The target is a type II toxin-antitoxin system VapC family toxin from a Solirubrobacterales bacterium.

Target sequence: MSVDGRVVLDASALLAYLNEEPGAELVKTALEGSVISSVNWLEVIQKMIPLGVTHEDLRRSLPEIEVAGFFEPHAAVAAAMREKTGHLGTSLADRACLAQALVEGVPVLTADRNLARAEVEVEVRLIR

Starting nanobody, numbered sequentially rather than by an antibody scheme: EVQLVESGGGLVQAGGSLRLSCVASGINSRFYYVAWYRQPPGNERDWVATILLTNTEYADSVKGRFTVSRDNAKNTLYLQMNSLEPEDTATYYCWDKAFKIWGQGTLVTVSS

Predicted complex (target, then binder):
């Protein structure tokens, strides 16, 4: 992992860190200056609310992470990726993550092996 | 039904150490937002320490002496108490925000 490298996190990578799963230490080294799309951030919030963790609690716990808006340039890129990724069963949220990374020119960290198989012009790194 | 059971309390001399445990039973769950509180004899329940996701926070009176941790495999929350003082004498309770439940408490007595 490059010390200078900004990465995009999907929900699985961030949840692995929050849950102390295998790969959490790799994610920890990448947290400072990392980015998560607001679409993937939604996924994380949804998982945490039943556990008594509010959005405010999450923000306070993760000051290192930037939450990036999902806008028209991301939508265009994500839509274009569907032909290359549809057979892998990738979700809209997966493509939002890849779109964020493609627009910024940075790699993705994920725990999802299917996402790492996507044949797109984004480097996707597995955390475990 | 989820229950929290504290253990590890007892009598200890000032300067000593104890480790408290809080075991969750019932539904298999992780400790995401949990806390230790204590109630000194004749007083109200005071906050001691919190685990919120990967972060910990401590009351000023215990900072540097107490450490909260968890073991997900054993479904157990711990409070390591070092350099105990008579003022730490209290019944110690664990609390889980997701289930909004308290344990029954474990008594810690610190003699001078």
């Amino acid at each position: 992992m490059s010390v200078d490298g900004r990465v995009v996190l999907d929900a699985s990578a961030l949840l692995a860190y929050l849950n102390e799963e295998p790969g959490a230490e790799l994610v920890k080294t990448a947290l400072e200056g990392s980015v998560i799309s607001s679409v993937n951030w939604l996924e994380v919030i949804q998982k945490m609310i039943p556990l008594g963790v509010t959005h405010e609690d999450l923000r306070r716990s993760l000051p290192e992470i930037e939450v990036a808006g999902f806008f028209e340039p991301h939508a265009a890129v994500a839509a274009a990726m569907r032909e290359k990724t549809g057979h892998l069963g990738t979700s809209l949220a997966d493509r939002a993550c890849l779109a964020q990374a493609l627009v910024e020119g940075v790699p993705v960290l994920t725990a999802d092996r299917n996402l790492a198989r996507a044949e797109v012009e984004v480097e996707v790194r597995l955390i475990r | 039904e989820v229950q929290l059971v504290e253990s590890g309390g007892g009598l200890v001399q000032a300067g000593g150490s104890l480790r408290l445990s809080c075991v969750a039973s019932g539904i298999n769950s992780r400790f995401y937002y949990v806390a230790w509180y204590r109630q000194p004899p004749g007083n109200e329940r005071d906050w001691v320490a919190t685990i919120l996701l990967t972060n910990t926070e401590y009351a000023d009176s215990v900072k540097g002496r107490f450490t909260v941790s968890r073991d997900n495999a054993k479904n157990t929350l711990y409070l390591q108490m070092n350099s105990l003082e008579p003022e730490d004498t209290a019944t110690y309770y664990c609390w889980d925000k997701a289930f909004k439940i308290w344990g029954q408490g474990t008594l810690v007595t610190v003699s001078s």

Every structure and every effect on binding described here is a computational prediction, not a measurement.

## Candidate 1: CDR1 and CDR2

Against the target, R30G, Y32D and L52I make for a much worse predicted binder. In the parent, Arg30 and Tyr32 hydrogen-bond to the target's Asn19, Tyr32 also rests on its Leu51, and Leu52 lies against its Val53 and Asp57. The candidate cannot be placed reliably, so its contacts are unknown. Putting a charge where an aromatic ring meets leucine is one plausible cost, and the parent is retained.

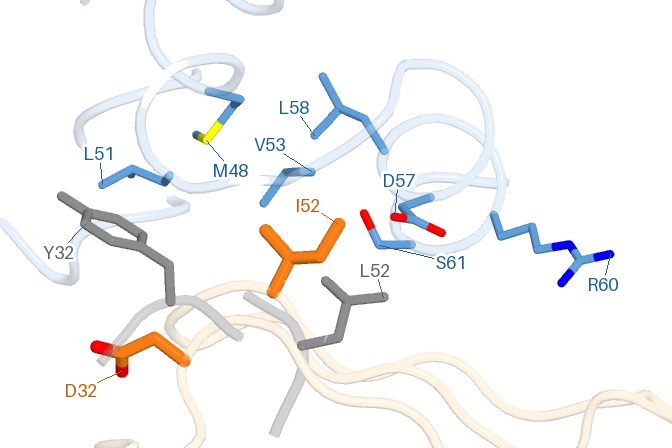
L52I and Y32D near target Leu51, Val53 and Asp57, with old side chains gray, new ones orange and target residues blue. Here and below, any dashes link polar atoms that lie close in one sampled model; the text goes by what most predictions agree on, which may be fewer bonds.

## Candidate 2: CDR1 and CDR2

The Y32S, L52I, L53F variant shows reduced predicted binding, and its position on the target is uncertain. The parent's Leu53 nestles among target Leu18, Val53, Leu58 and Ser61. A rigid phenyl ring may crowd that spot, while serine at binder position 32 gives up most of tyrosine's surface. None of the substitutions is kept.

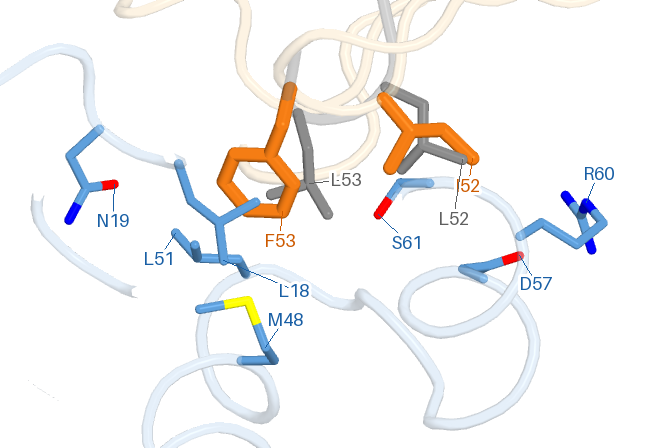
L53F and L52I near target Leu18, Asp57 and Ser61.

## Candidate 3: CDR1 and CDR2

Our model estimates that Y33F, L52H and N55E sharply diminish binding. The parent's Tyr33 only grazes the target, but its Asn55 hydrogen-bonds to target Ser61. No dependable complex emerges. Histidine makes a nonpolar contact more polar and glutamate adds length and charge, so either could contribute. The parent stands.

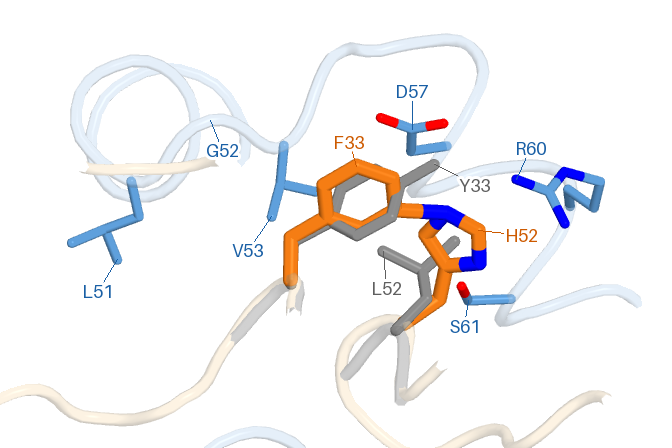
Y33F and L52H, overlaid on the parent's pose, near target Val53, Asp57 and Arg60.

## Candidate 4: CDR2 and CDR3

Once T54H, N55T and K100D are introduced, the nanobody is predicted to become a tighter binder. Thr54 touched and hydrogen-bonded to target Tyr17; His54 bonds to that residue's backbone and spreads across both Tyr17 and Glu20. Thr55 stays against target Ser61 without asparagine's hydrogen bonds, and the binder's Leu52 now reaches Ser61 too. Position 100 makes no lasting contact in either form.

The broader contact of the histidine ring may outweigh the lost bonds, although its effect is not isolated. This candidate becomes the parent.

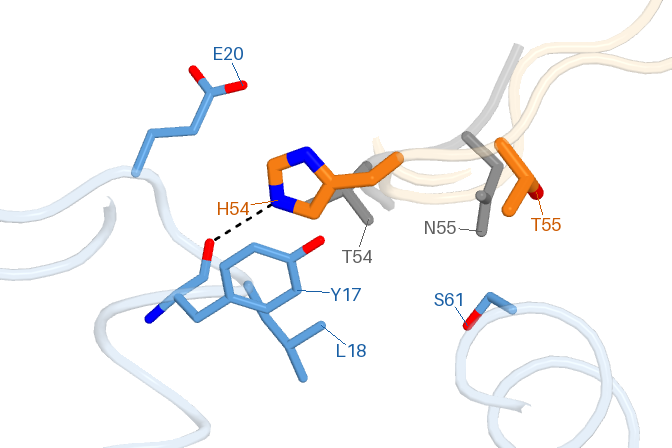
T54H and N55T near target Tyr17, Glu20 and Ser61.

## Candidate 5: CDR2

L52D, L53F and T55I make for a far worse binder in the prediction, with no reliable placement on the target. The parent's Leu52 touches target Val53, Asp57 and Ser61. Aspartate there would remove nonpolar surface and bring a negative charge close to Asp57, a likely source of repulsion. Both accompanying substitutions also add bulk near target Ser61. The parent is unchanged.

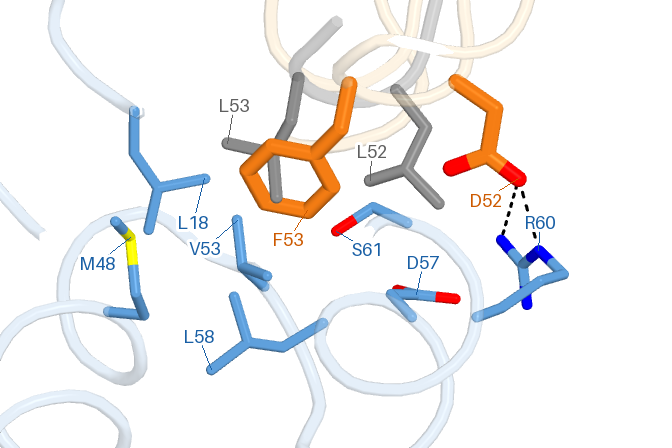
L53F and L52D near target Leu18, Val53, Asp57 and Ser61.

## Candidate 6: CDR1

The R30I, Y32W, Y33L variant shows greatly reduced predicted binding. In the parent, Arg30 and Tyr32 both hydrogen-bond to target Asn19, while Tyr33 brushes the surface nearby. The new pose is unresolved. Tryptophan is aromatic, but its larger ring and differently placed donor may not reproduce tyrosine's fit between target Asn19 and Leu51. These substitutions are dropped.

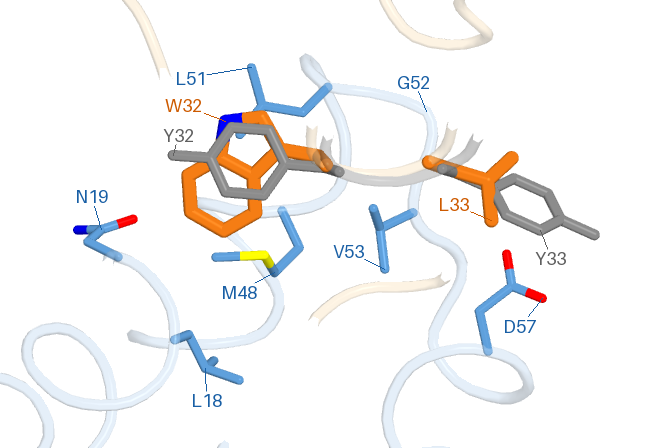
Y32W and Y33L near target Asn19, Leu51 and Asp57.

## Candidate 7: CDR2

Our model estimates that L52Y, L53Q and T55L severely weaken binding, and it finds no convincing arrangement of the complex. The parent's two leucines cover a patch formed by target Leu18, Val53, Asp57 and Ser61. Making one bulkier and the other long and polar may spoil that fit, as may enlarging the binder's Thr55. The parent remains in place.

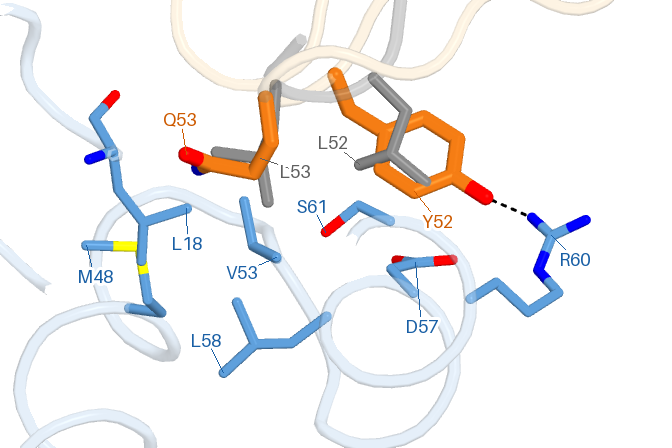
L52Y and L53Q near target Leu18, Val53 and Ser61.

## Candidate 8: CDR1 and CDR3

With R30V, F31R and A98Q introduced, the nanobody becomes a tighter predicted binder. Val30 gives up arginine's hydrogen bond to the backbone of target Asn19 and only skims Asn19 and Glu20. Position 31 has no persistent contact before or after, and Gln98 rests on target Leu51 as alanine did. Elsewhere, the binder's Glu57 settles against target Arg60.

These contacts do not clearly explain the gain, but they suggest that the Arg30 hydrogen bond is dispensable. All three substitutions carry forward.

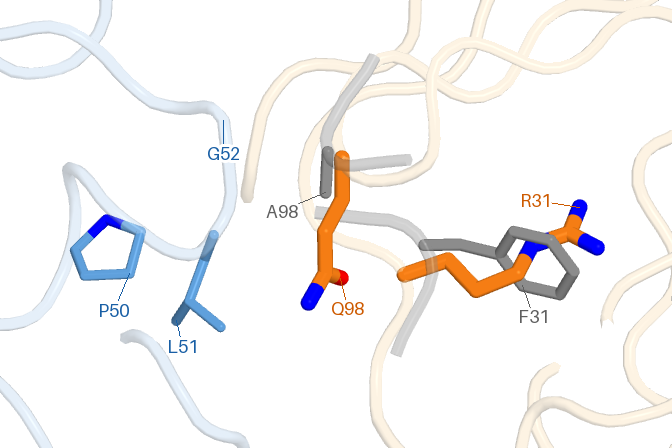
A98Q and F31R, with target Pro50, Leu51 and Gly52.

## Candidate 9: CDR1 and CDR2

Against the target, Y32V, L52D and E57W are expected to make a much worse binder, and the binding mode is unclear. The parent's Tyr32 spans target Asn19, Met48 and Leu51, and its Glu57 forms a salt bridge with target Arg60. Valine has little reach, tryptophan cannot supply the charge, and aspartate again replaces leucine beside target Asp57. Any of these could matter, and none is retained.

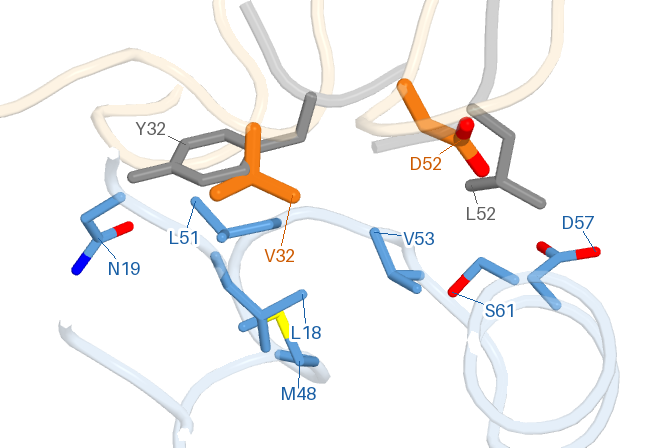
Y32V and L52D near target Asn19, Leu51, Val53 and Asp57.

## Candidate 10: CDR1 and CDR3

The V30F, Y32F, K97S variant shows steeply reduced binding in the model. Phe32 still meets target Leu51 but loses the hydrogen bond to Asn19 and the contact with Met48. Ser97 still touches target Gly52, yet lacks lysine's bond to that backbone and its salt bridge with target Asp57. Phe30 loses even valine's light contact.

Nonpolar contact thus survives in part while polar links disappear, which suggests that the tyrosine hydroxyl, the lysine amine or both help hold the binder. The parent is kept.

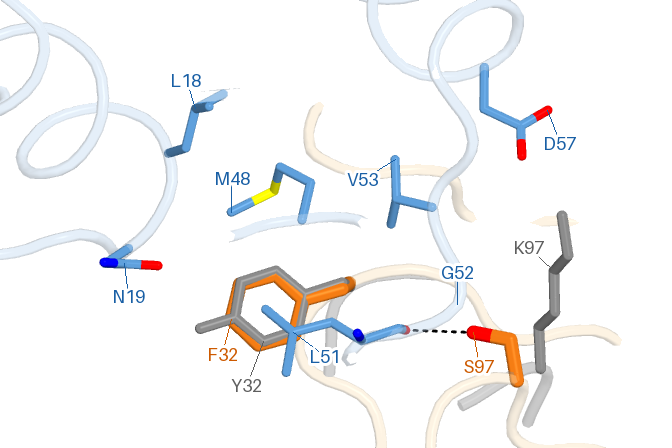
Y32F and K97S near target Asn19, Leu51, Gly52 and Asp57.

## Candidate 11: CDR1, CDR2 and CDR3

Our model estimates that Y32V, T55L and Q98I greatly diminish binding. Val32 keeps target Leu51 but no longer reaches Asn19 or Met48. Ile98 meets Leu51 as glutamine did, and Leu55 adds target Arg60 to its contact with Ser61. Meanwhile, the binder's Tyr33, Leu52 and Glu57 lose their close contacts with target Asp57, Ser61 and Arg60, respectively. The added hydrophobic bulk apparently cannot offset these losses, and the parent stays.

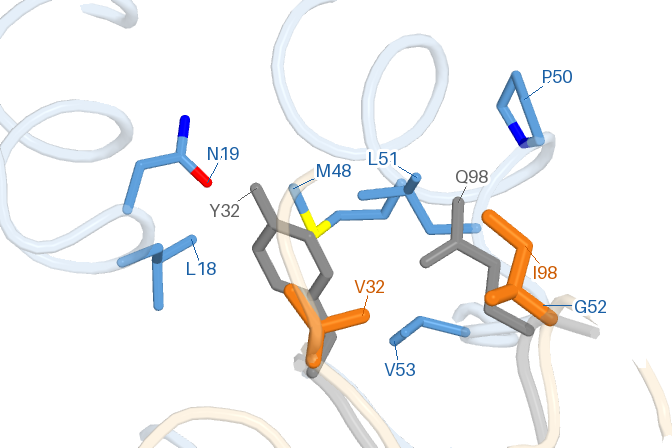
Y32V and Q98I near target Asn19, Met48 and Leu51.

## Candidate 12: CDR1 and CDR2

Once Y33D, L52F and E57Y are introduced, the nanobody is predicted to bind far more weakly, with no well-defined pose. The parent's Tyr33 and Leu52 both lie against target Asp57. Aspartate would confront that residue with a like charge, and phenylalanine may fit poorly in leucine's space. Tyr57 also cannot preserve the salt bridge to target Arg60. The candidate is set aside.

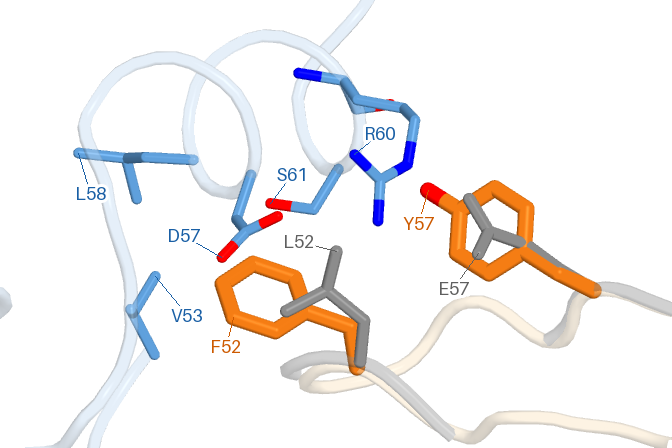
L52F and E57Y, overlaid on the parent's pose, near target Val53, Asp57 and Arg60.

## Candidate 13: CDR1 and CDR2

Y32T, Y33N and H54V make for a far poorer predicted binder, whose placement is too uncertain to interpret. Each replaces a ring that touches the target: Tyr32 at Met48 and Leu51, Tyr33 at Asp57, and His54 at Tyr17 and Glu20. The smaller side chains probably leave these surfaces less well covered. The parent is retained.

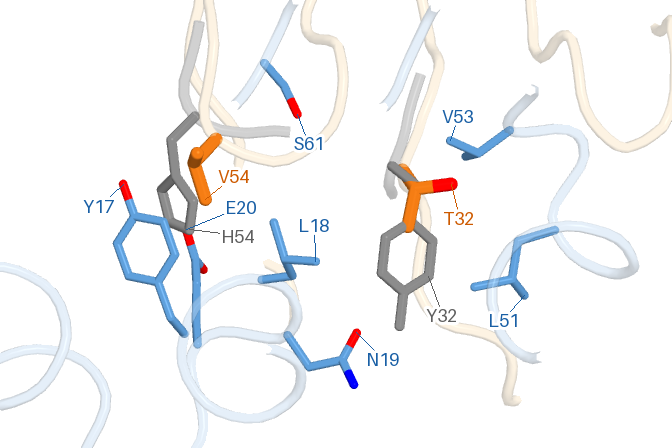
H54V and Y32T near target Tyr17, Asn19, Glu20 and Leu51.

## Candidate 14: CDR1 and CDR2

The S29G, L53T, T56L variant shows improved predicted binding. Thr53 keeps leucine's contact with target Leu18 but lets go of Ser61. The binder's Thr55 gains a hydrogen bond to the Ser61 backbone, and its Val30 moves against target Asn19. Positions 29 and 56 make no stable contact before or after.

A smaller residue at binder position 53 may let CDR2 settle differently, though the other substitutions could equally act through loop shape. This candidate is the new parent.

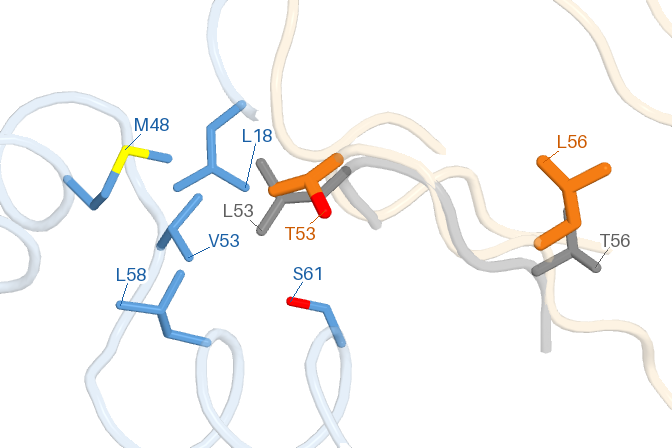
L53T and T56L, with target Leu18, Val53 and Ser61.

## Candidate 15: CDR2

Our model estimates that T53V, H54R and T55N strongly diminish binding. The binder's Val53 extends from target Leu18 to Val53 and Ser61. Arg54 keeps histidine's contacts and adds salt bridges to target Glu20 and Glu25, while Asn55 bonds to the backbone of Arg60 as well as Ser61. The binder's Tyr32 gains target Val53, but its Leu52 loses both Val53 and Ser61.

The contacts do not readily explain so large a decline. Displacement of Leu52 may contribute, and exposed salt bridges often repay little of the cost of shedding water. The parent stands.

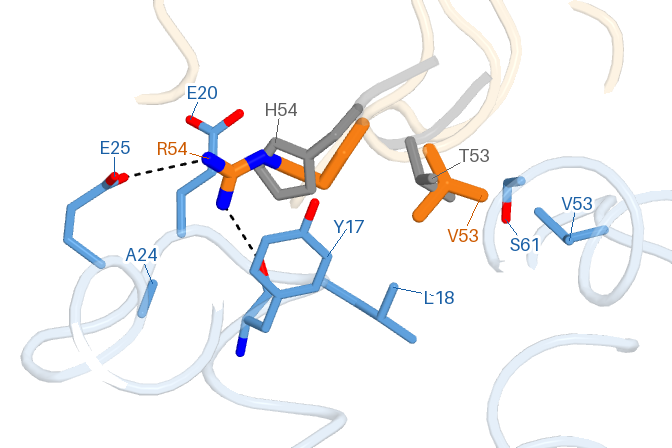
H54R and T53V near target Tyr17, Leu18, Glu20 and Glu25.

## Candidate 16: CDR1 and CDR2

With V30A, Y32A and E57L introduced, the nanobody becomes a much weaker binder in the prediction. Ala30 retains target Asn19 but not Glu20. Ala32 touches only target Leu51, surrendering Met48 and the hydrogen bond to Asn19. Leu57 loses the salt bridge to target Arg60, and the binder's Thr55 loses its bond to Ser61. The interface probably suffers from loosening in both loops, and the parent is kept.

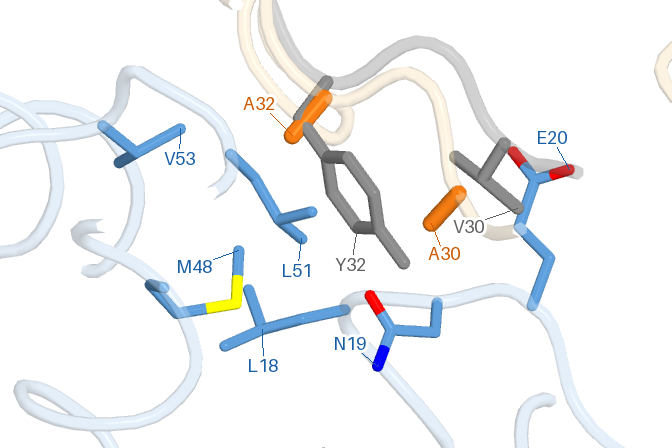
Y32A and V30A near target Asn19, Glu20, Met48 and Leu51.

## The resulting design

The best design is candidate 14, which carries S29G, R30V, F31R, L53T, T54H, N55T, T56L, A98Q and K100D. It is predicted to bind far better than the starting nanobody, although confidence in its interface is only moderate.

Final sequence: EVQLVESGGGLVQAGGSLRLSCVASGINGVRYYVAWYRQPPGNERDWVATILTHTLEYADSVKGRFTVSRDNAKNTLYLQMNSLEPEDTATYYCWDKQFDIWGQGTLVTVSS

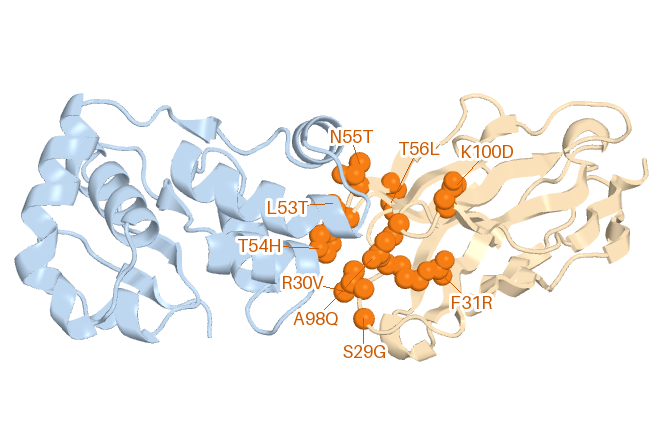
The final complex, with the target pale blue, the binder pale orange and side chains that differ from the start as orange spheres.

## What the target wants

The predictions favor tyrosine at binder position 32, hydrogen-bonding to Asn19 and covering Met48 and Leu51 on the target's helices, and leucine at 52, against target Val53, Asp57 and Ser61. Every candidate that replaces either fares worse, even conservatively, although no substitution is tested alone.

In CDR2, they favor threonine at 53 against target Leu18, histidine at 54 over Tyr17 and Glu20, and threonine at 55 bonding to Ser61. Complementary charges complete the modelled interface: the binder's Glu57 pairs with target Arg60, its Lys97 with Asp57, and its framework Arg70 with Glu20, to which binder Asn72 also hydrogen-bonds. The binder's Val30, Tyr33 and Gln98 add contact with target Asn19, Asp57 and Leu51, respectively.

The predictions argue against acidic side chains beside target Asp57, aromatic bulk at binder positions 52 and 53, larger residues at 55, and removal of the charges at 57 and 97. They favor preserving the fit of Tyr32 and Leu52 over simply adding contacts around them.